Mutating a minibinder against Globin-2

The starting design was an 80-residue helical minibinder that lay with its second and third helices against a largely helical face of the target, Globin-2.

Target sequence: VSQADIAAVQTSWRRCYCSWDNEDGLKFYQTLFDSNSKIRHAFESAGATNDTEMEKQANLFGLMMTQFIDNLDDTTALNYKISGLMATHKTRNVVDPALFAIALNELVKFIGNQQPAWKNVTAVILSQMKIALSSN

Starting binder sequence: LPGETEEERIKRLTKELKEAIEDLKRVREKYGEVIADIAGELDALIRSYEEFIGSMSADILDDNVRYLRKRIREIEEAAQ

Predicted starting complex, target first:
């Protein structure tokens, strides 16, 4: 990813994150679930069956994305944070990278701006997630 | 730290993260009107940390202490 891509995504995400824990994070998760029955089923199988649990997961997703985006210009720090997240998911046996790919693709649609930059950035994040998951 | 148990490490890092969150609140209050869009971002970040700190592992706590300290320095530098 270029520095221009990084700057565009950082600006775009920070604006979205300003209202993420109030409204936009839950709205994203509702859109994600309405559009993706596999993700809805996985989420419900993990016990998250109401808006309160959905909002918690959306807020956690937003926190993790903020840290990933803030570290796009520091590959070592970015990979460390992604590995830490994936290690947590391995411990809980939540290890399907296809679900992360779907969620990131839906995030790009939800954001609605800077699409080429967002696609480049989410591809990098997903690639590192897959590497972290496959290394045990 | 040498000789530190996992339980002691979690307690120490939890305290350090709580201190970093309080520092972030001071930075939000001091710079929230000076740097464009920063108040909303920091409010969301603070609320998320307060929601999730109790469920973090020691490694996650350590990572987040480092992240917040870095973020605070970046904001202070941007405000100059």

Binder helix 2 ran past the target's Arg14, Tyr17 and Asp21 toward Leu60 and Leu63. Helix 3 made mostly polar contacts with the target's Gln67, Asp70, Asn71, Asp74 and Lys81. All structures and outcomes here came from computational predictions assessed at the interface, and none was measured.

The first mutant, F52M, replaced a binder ring that rested on the target's Lys56, Asn59 and Leu60. With it, binding was predicted to go down. The binder could not be placed with confidence, perhaps because flexible methionine held this arrangement less well than a rigid ring.

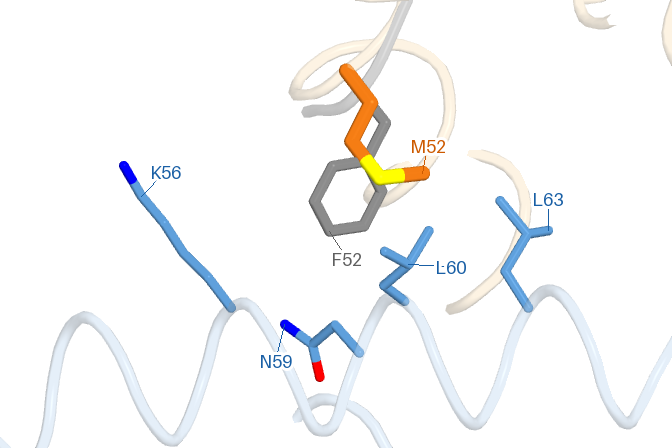
F52M laid onto the earlier pose near target Lys56, Asn59, Leu60 and Leu63, with the old side chain gray, the new one orange and target residues blue. Each close-up shows one of several predicted models, with close polar atoms joined by dashes; the text follows the consensus of the predictions, so the two can differ.

F52T put a small, branched side chain in place of the same ring. Little effect on affinity was expected, and the starting design was kept. The binder adopted a different pose, in which Thr52 had no consistent target contact. Phenylalanine thus seemed to support the original pose without being essential for comparable predicted binding.

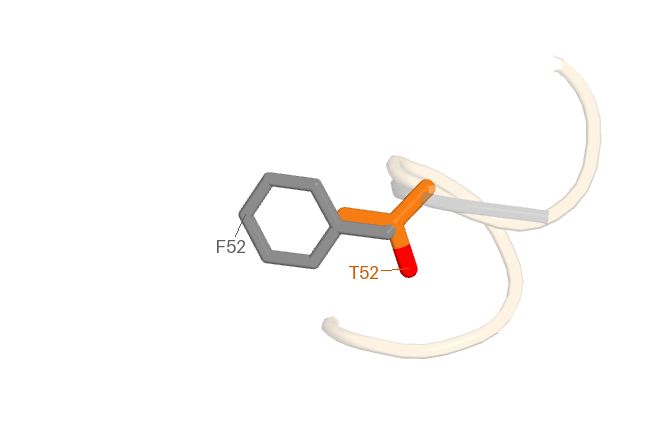
F52T, with the old binder laid onto the new pose and no target residue near enough to draw.

Y49W changed a binder tyrosine that packed against the target's Leu63 and hydrogen-bonded to Gln67. Predicted affinity was far lower than for the starting design. No reliable pose emerged. Tryptophan is bulkier and lacks the hydroxyl, so it may have suited neither contact.

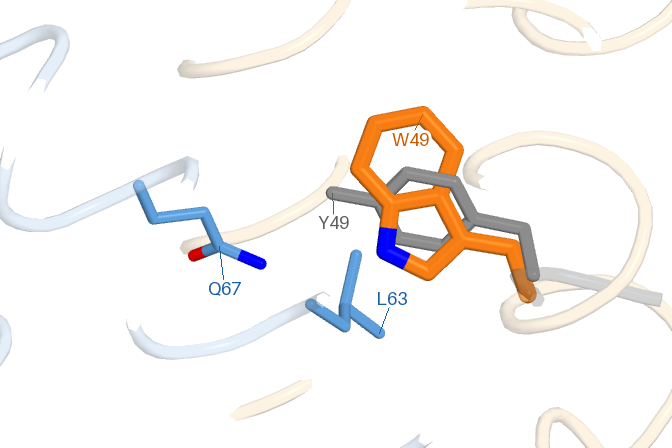
Y49W laid onto the earlier pose, beside target Leu63 and Gln67.

D37G removed a side chain from a binder loop, where it only grazed the target's Arg15 and Cys18. The change decreased predicted affinity and left the pose uncertain. Such faint contacts explained little, although glycine may have loosened the loop or cost it an attraction to the arginine.

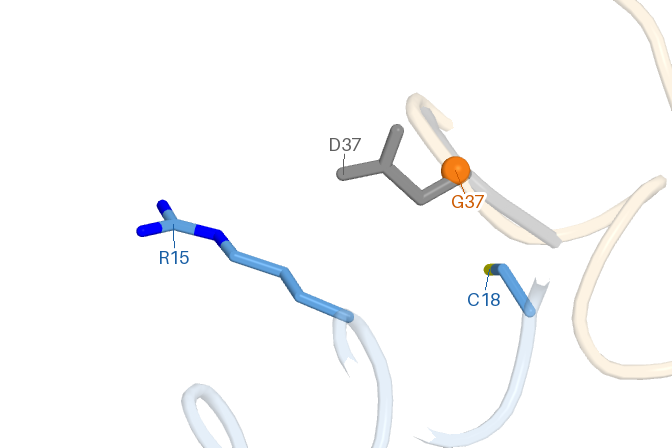
D37G beside target Arg15 and Cys18.

A44Q lengthened a helix 2 residue whose methyl group sat against the target's Tyr17. Set against the starting design, its modelled binding was superior, and it became the best design so far. Gln44 kept that contact, reached the target's Trp20 and Asp21, and hydrogen-bonded to the backbone of both. The binder's Arg47 also settled against Asp21, while its Tyr67 lost touch with the target's Lys81. An amide can both donate and accept hydrogen bonds, which probably suited the exposed backbone.

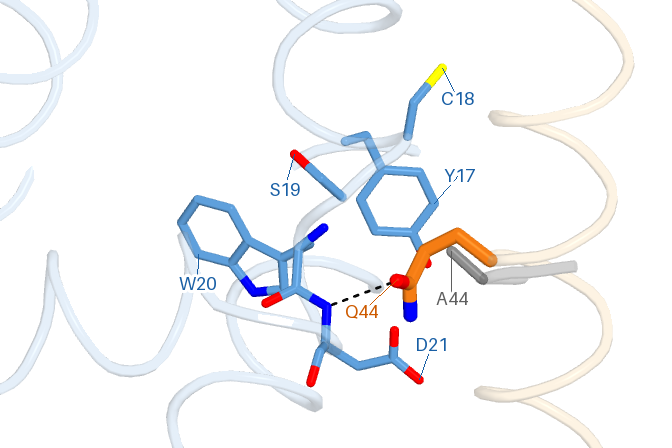
A44Q beside target Tyr17, Trp20 and Asp21.

E50R, made with Gln44 in place, reversed the charge of a helix 2 residue that had no lasting contact with the target. Predicted binding worsened sharply. The pose changed, yet Arg50 found no regular partner either, so direct contacts did not explain the loss.

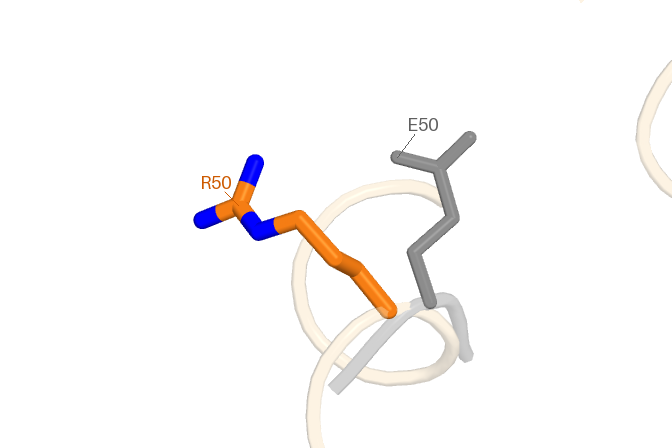
E50R, with the old binder laid onto the new pose and no target residue within drawing range.

Q44K exchanged the binder's new amide, with its bonds to the backbone of target Trp20 and Asp21, for an amine. With this mutation, binding was expected to fall steeply. No dependable pose was found. Lysine is longer, charged and unable to accept hydrogen bonds, so it probably could not stand in for glutamine.

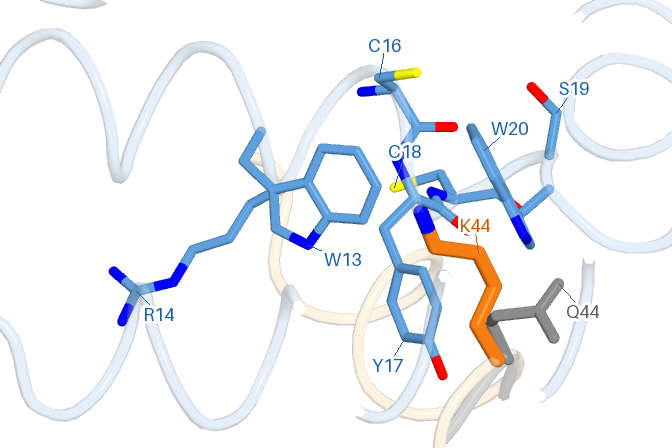
Q44K laid onto the earlier pose, near target Tyr17, Cys18, Ser19 and Trp20.

R47E altered the binder arginine that lay against the target's Asp21 and formed a salt bridge with it. The computed effect on affinity was strongly detrimental. The binder's position became uncertain, plausibly because an attractive pair had turned into two neighbouring negative charges.

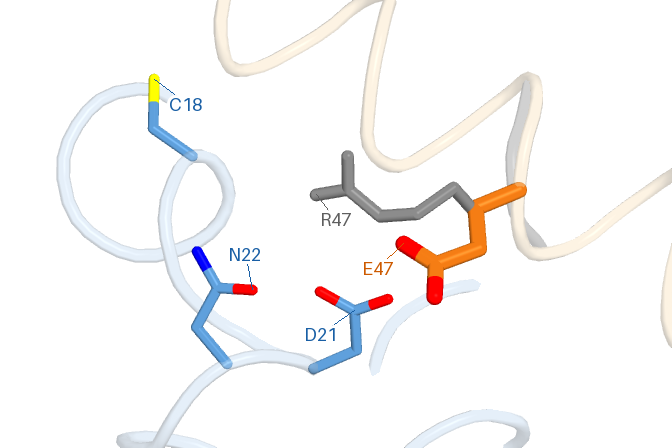
R47E laid onto the earlier pose, near target Cys18, Asp21 and Asn22.

E41R changed a helix 2 glutamate with mixed surroundings: it packed and formed a salt bridge with the target's Arg14, but also lay near the like-charged Asp70. Predicted affinity was much lower than for the best design so far. The modelling did not settle on a pose. Reversing the charge probably traded repulsion from Asp70 for repulsion from Arg14.

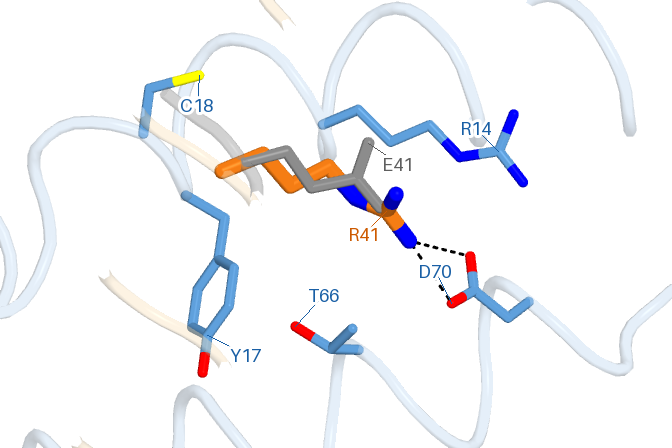
E41R among target Arg14, Tyr17, Thr66 and Asp70.

E41Y replaced that same glutamate, between the target's Arg14 and Asp70, with an uncharged aromatic side chain. It greatly increased predicted affinity, and this mutant became the best design so far, carrying Gln44 with it. Tyr41 packed against the target's Arg14, Tyr17 and Thr66 and hydrogen-bonded to Asp70. The added packing and conversion of a repulsion into a hydrogen bond apparently outweighed the lost salt bridge.

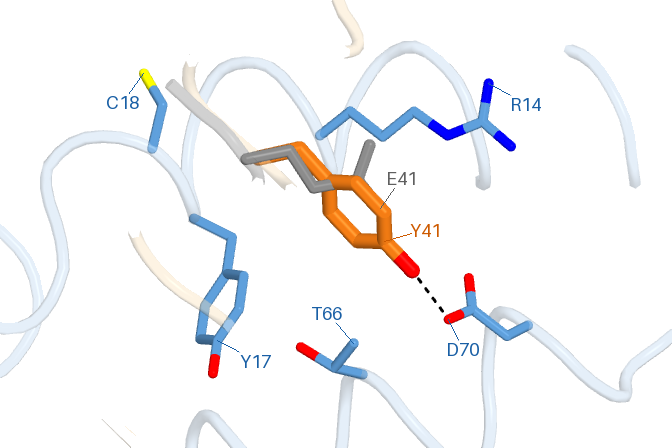
E41Y among target Arg14, Tyr17, Thr66 and Asp70.

Q44R returned to the binder glutamine, which now touched the target's Cys18 as well as Tyr17, Trp20 and Asp21. Against the best design so far, its modelled binding was far inferior. Arg44 retained packing on Tyr17 and Asp21 and gained a salt bridge to Asp21, but lost the backbone hydrogen bonds and the contacts with Cys18 and Trp20. As with lysine, positive charge seemed a poor substitute for the amide's fit.

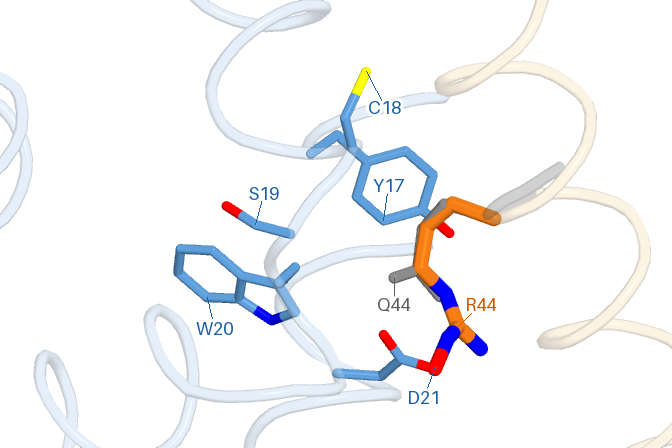
Q44R beside target Tyr17, Cys18, Trp20 and Asp21.

Y49E placed an acid where the binder's tyrosine met the target's Leu63 and Gln67. Predicted binding worsened greatly. The binder moved to another pose, with Glu49 forming a salt bridge to the target's Arg14. Together with the tryptophan result, this suggested that the site favored tyrosine's particular combination of ring size and hydroxyl.

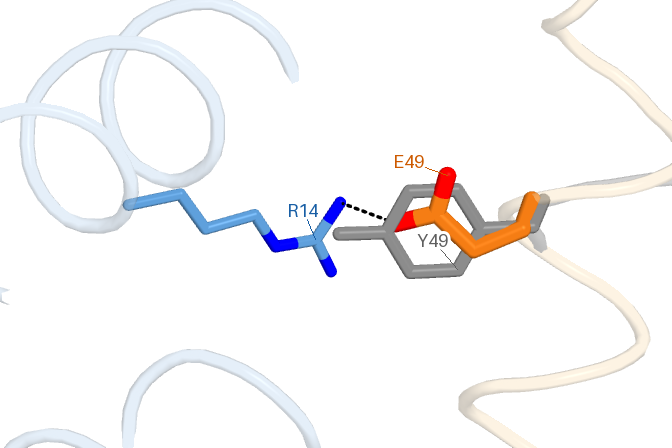
Y49E, with the old binder laid onto the new pose and target Arg14 drawn.

Y41F removed only the hydroxyl through which the binder's Tyr41 bonded to the target's Asp70. Without it, binding was predicted to go down. Phe41 still packed against the target's Arg14, Tyr17 and Thr66, but the hydrogen bond was gone. Binder Asp37 also stopped packing on target Arg15, as did binder Phe52 on target Lys56. The comparison suggested that the hydroxyl contributed beyond the ring alone.

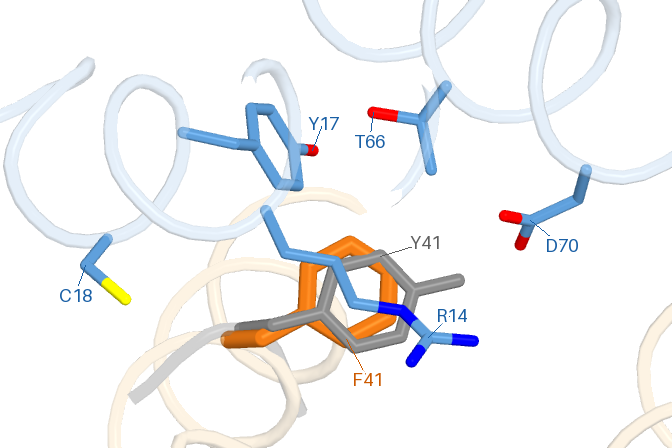
Y41F among target Arg14, Tyr17, Thr66 and Asp70.

L45M swapped a helix 2 leucine lying against the target's Tyr17 for an unbranched hydrophobic residue. The expected effect on affinity was severely detrimental. Met45 merely brushed the target's Tyr17, Thr66 and Asp70, and the binder's Asp37 lost the packing and salt bridge it had by then formed with target Arg15. Leucine's shape probably mattered as well as its hydrophobicity.

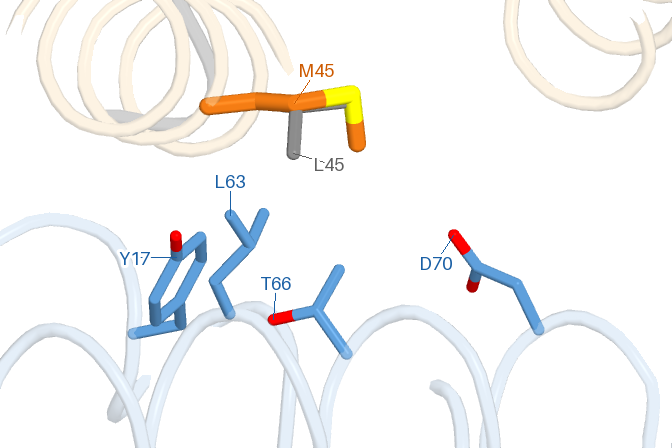
L45M near target Tyr17, Leu63, Thr66 and Asp70.

D63E lengthened a helix 3 aspartate that packed against the target's Lys81 and formed a salt bridge with it. Computed affinity was lower than for the best design so far. Glu63 lay against the target's Tyr80 and made a backbone hydrogen bond with Lys81, but the salt bridge disappeared. The extra methylene may have carried the charge out of position.

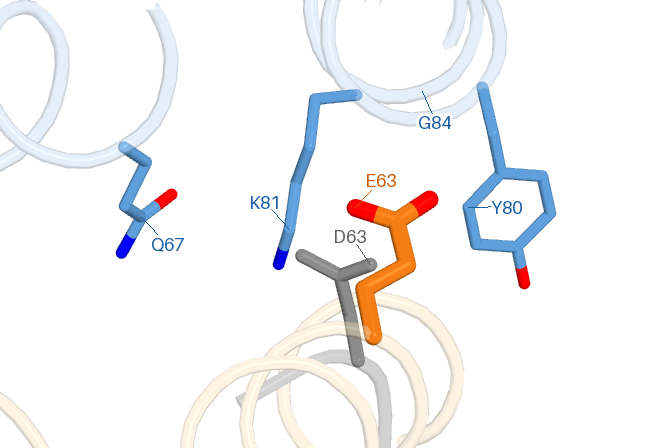
D63E near target Tyr80 and Lys81.

L45Q introduced a polar side chain where the binder's leucine met the target's Tyr17. The change decreased predicted affinity. Gln45 packed against the target's Thr66 instead, while the binder's Tyr41 added packing on target Trp13 and Asp70. Both replacements for leucine had weakened its contact with Tyr17, the likeliest shared cause of their losses.

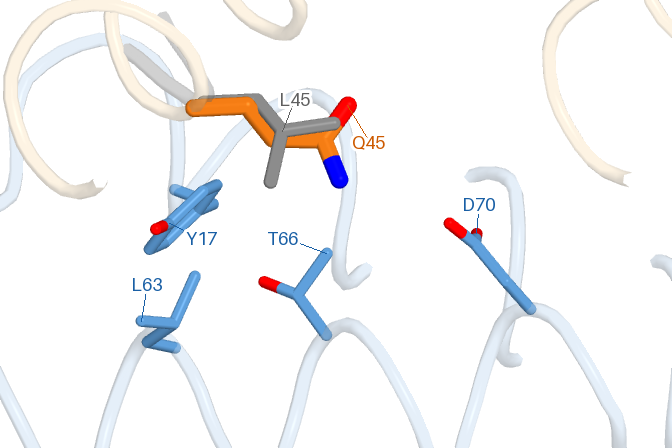
L45Q near target Tyr17, Leu63, Thr66 and Asp70.

R71Y changed a helix 3 arginine that packed and formed a salt bridge with the target's Asp70, while lying near the like-charged Arg14. Compared with the best design so far, modelled binding was much poorer. Tyr71 scarcely reached Asp70. Binder Asp37 also lost its hold on target Arg15, and binder Asp63 its packing on target Lys81. Here the salt bridge seemed worth more than relief from the nearby repulsion.

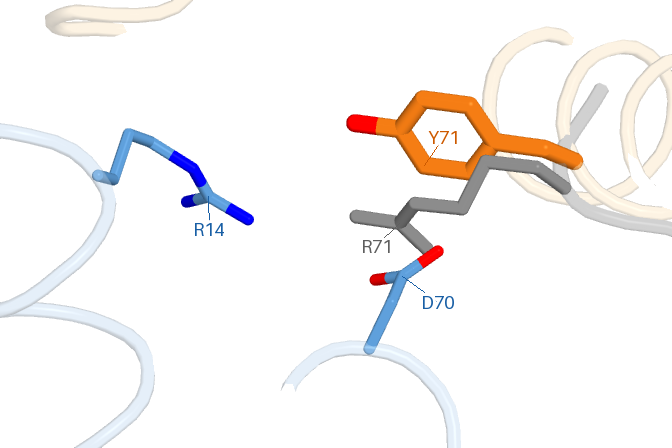
R71Y near target Arg14 and Asp70.

S48T added a methyl group to a helix 2 serine, which at this stage only hydrogen-bonded to the target's Tyr17. Predicted binding improved, and the mutation was kept. Thr48 preserved the hydrogen bond and packed against the target's Leu63, a contact the serine had made in the starting design. Binder Gln44 gained a further hydrogen bond to target Asp21, while binder Tyr67 stopped packing on target Asp70. The methyl probably filled space beside Leu63 without displacing the hydroxyl.

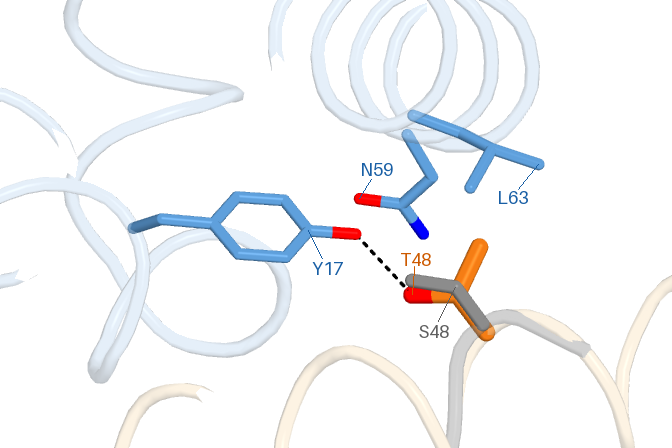
S48T near target Tyr17, Asn59 and Leu63.

The best design overall was E41Y/A44Q/S48T, with a confidently modelled interface and predicted binding far better than at the start.

Final binder sequence: LPGETEEERIKRLTKELKEAIEDLKRVREKYGEVIADIAGYLDQLIRTYEEFIGSMSADILDDNVRYLRKRIREIEEAAQ

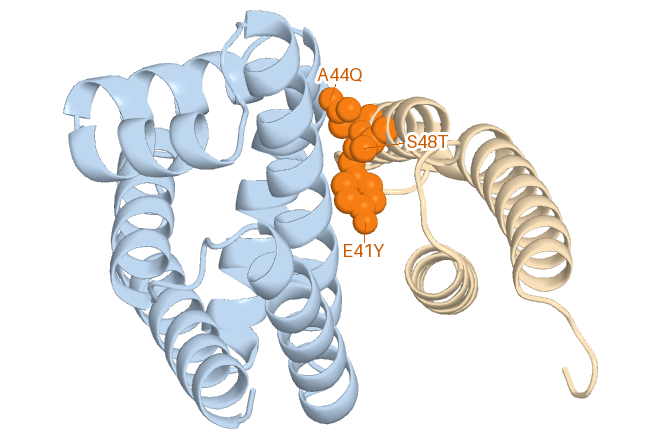
The whole final complex, with the target pale blue, the binder pale orange and the side chains changed by E41Y/A44Q/S48T as orange spheres.

Against this target, the predictions favored uncharged binder side chains that fitted closely around the target's Tyr17. Binder position 41 did best with tyrosine, whose ring covered target Arg14, Tyr17 and Thr66 while its hydroxyl reached Asp70. Position 44 favored glutamine against the backbone of target Trp20 and Asp21, and position 45 favored leucine against Tyr17. Threonine at 48 and tyrosine at 49 each combined a hydrogen bond with packing on target Leu63. Phe52 seemed to support this pose, although threonine did about as well in another.

Around that core, the predictions favored keeping the binder's Arg47, Asp63 and Arg71 opposite the target's Asp21, Lys81 and Asp70, respectively. They disfavored positive charge at binder positions 41 and 44, an acid at 47 or 49, tryptophan at 49, methionine at 45 or 52, and glutamine at 45. They also favored leaving the binder's Asp37 and Glu50 alone, a reminder that residues with little initial target contact were not necessarily free to change.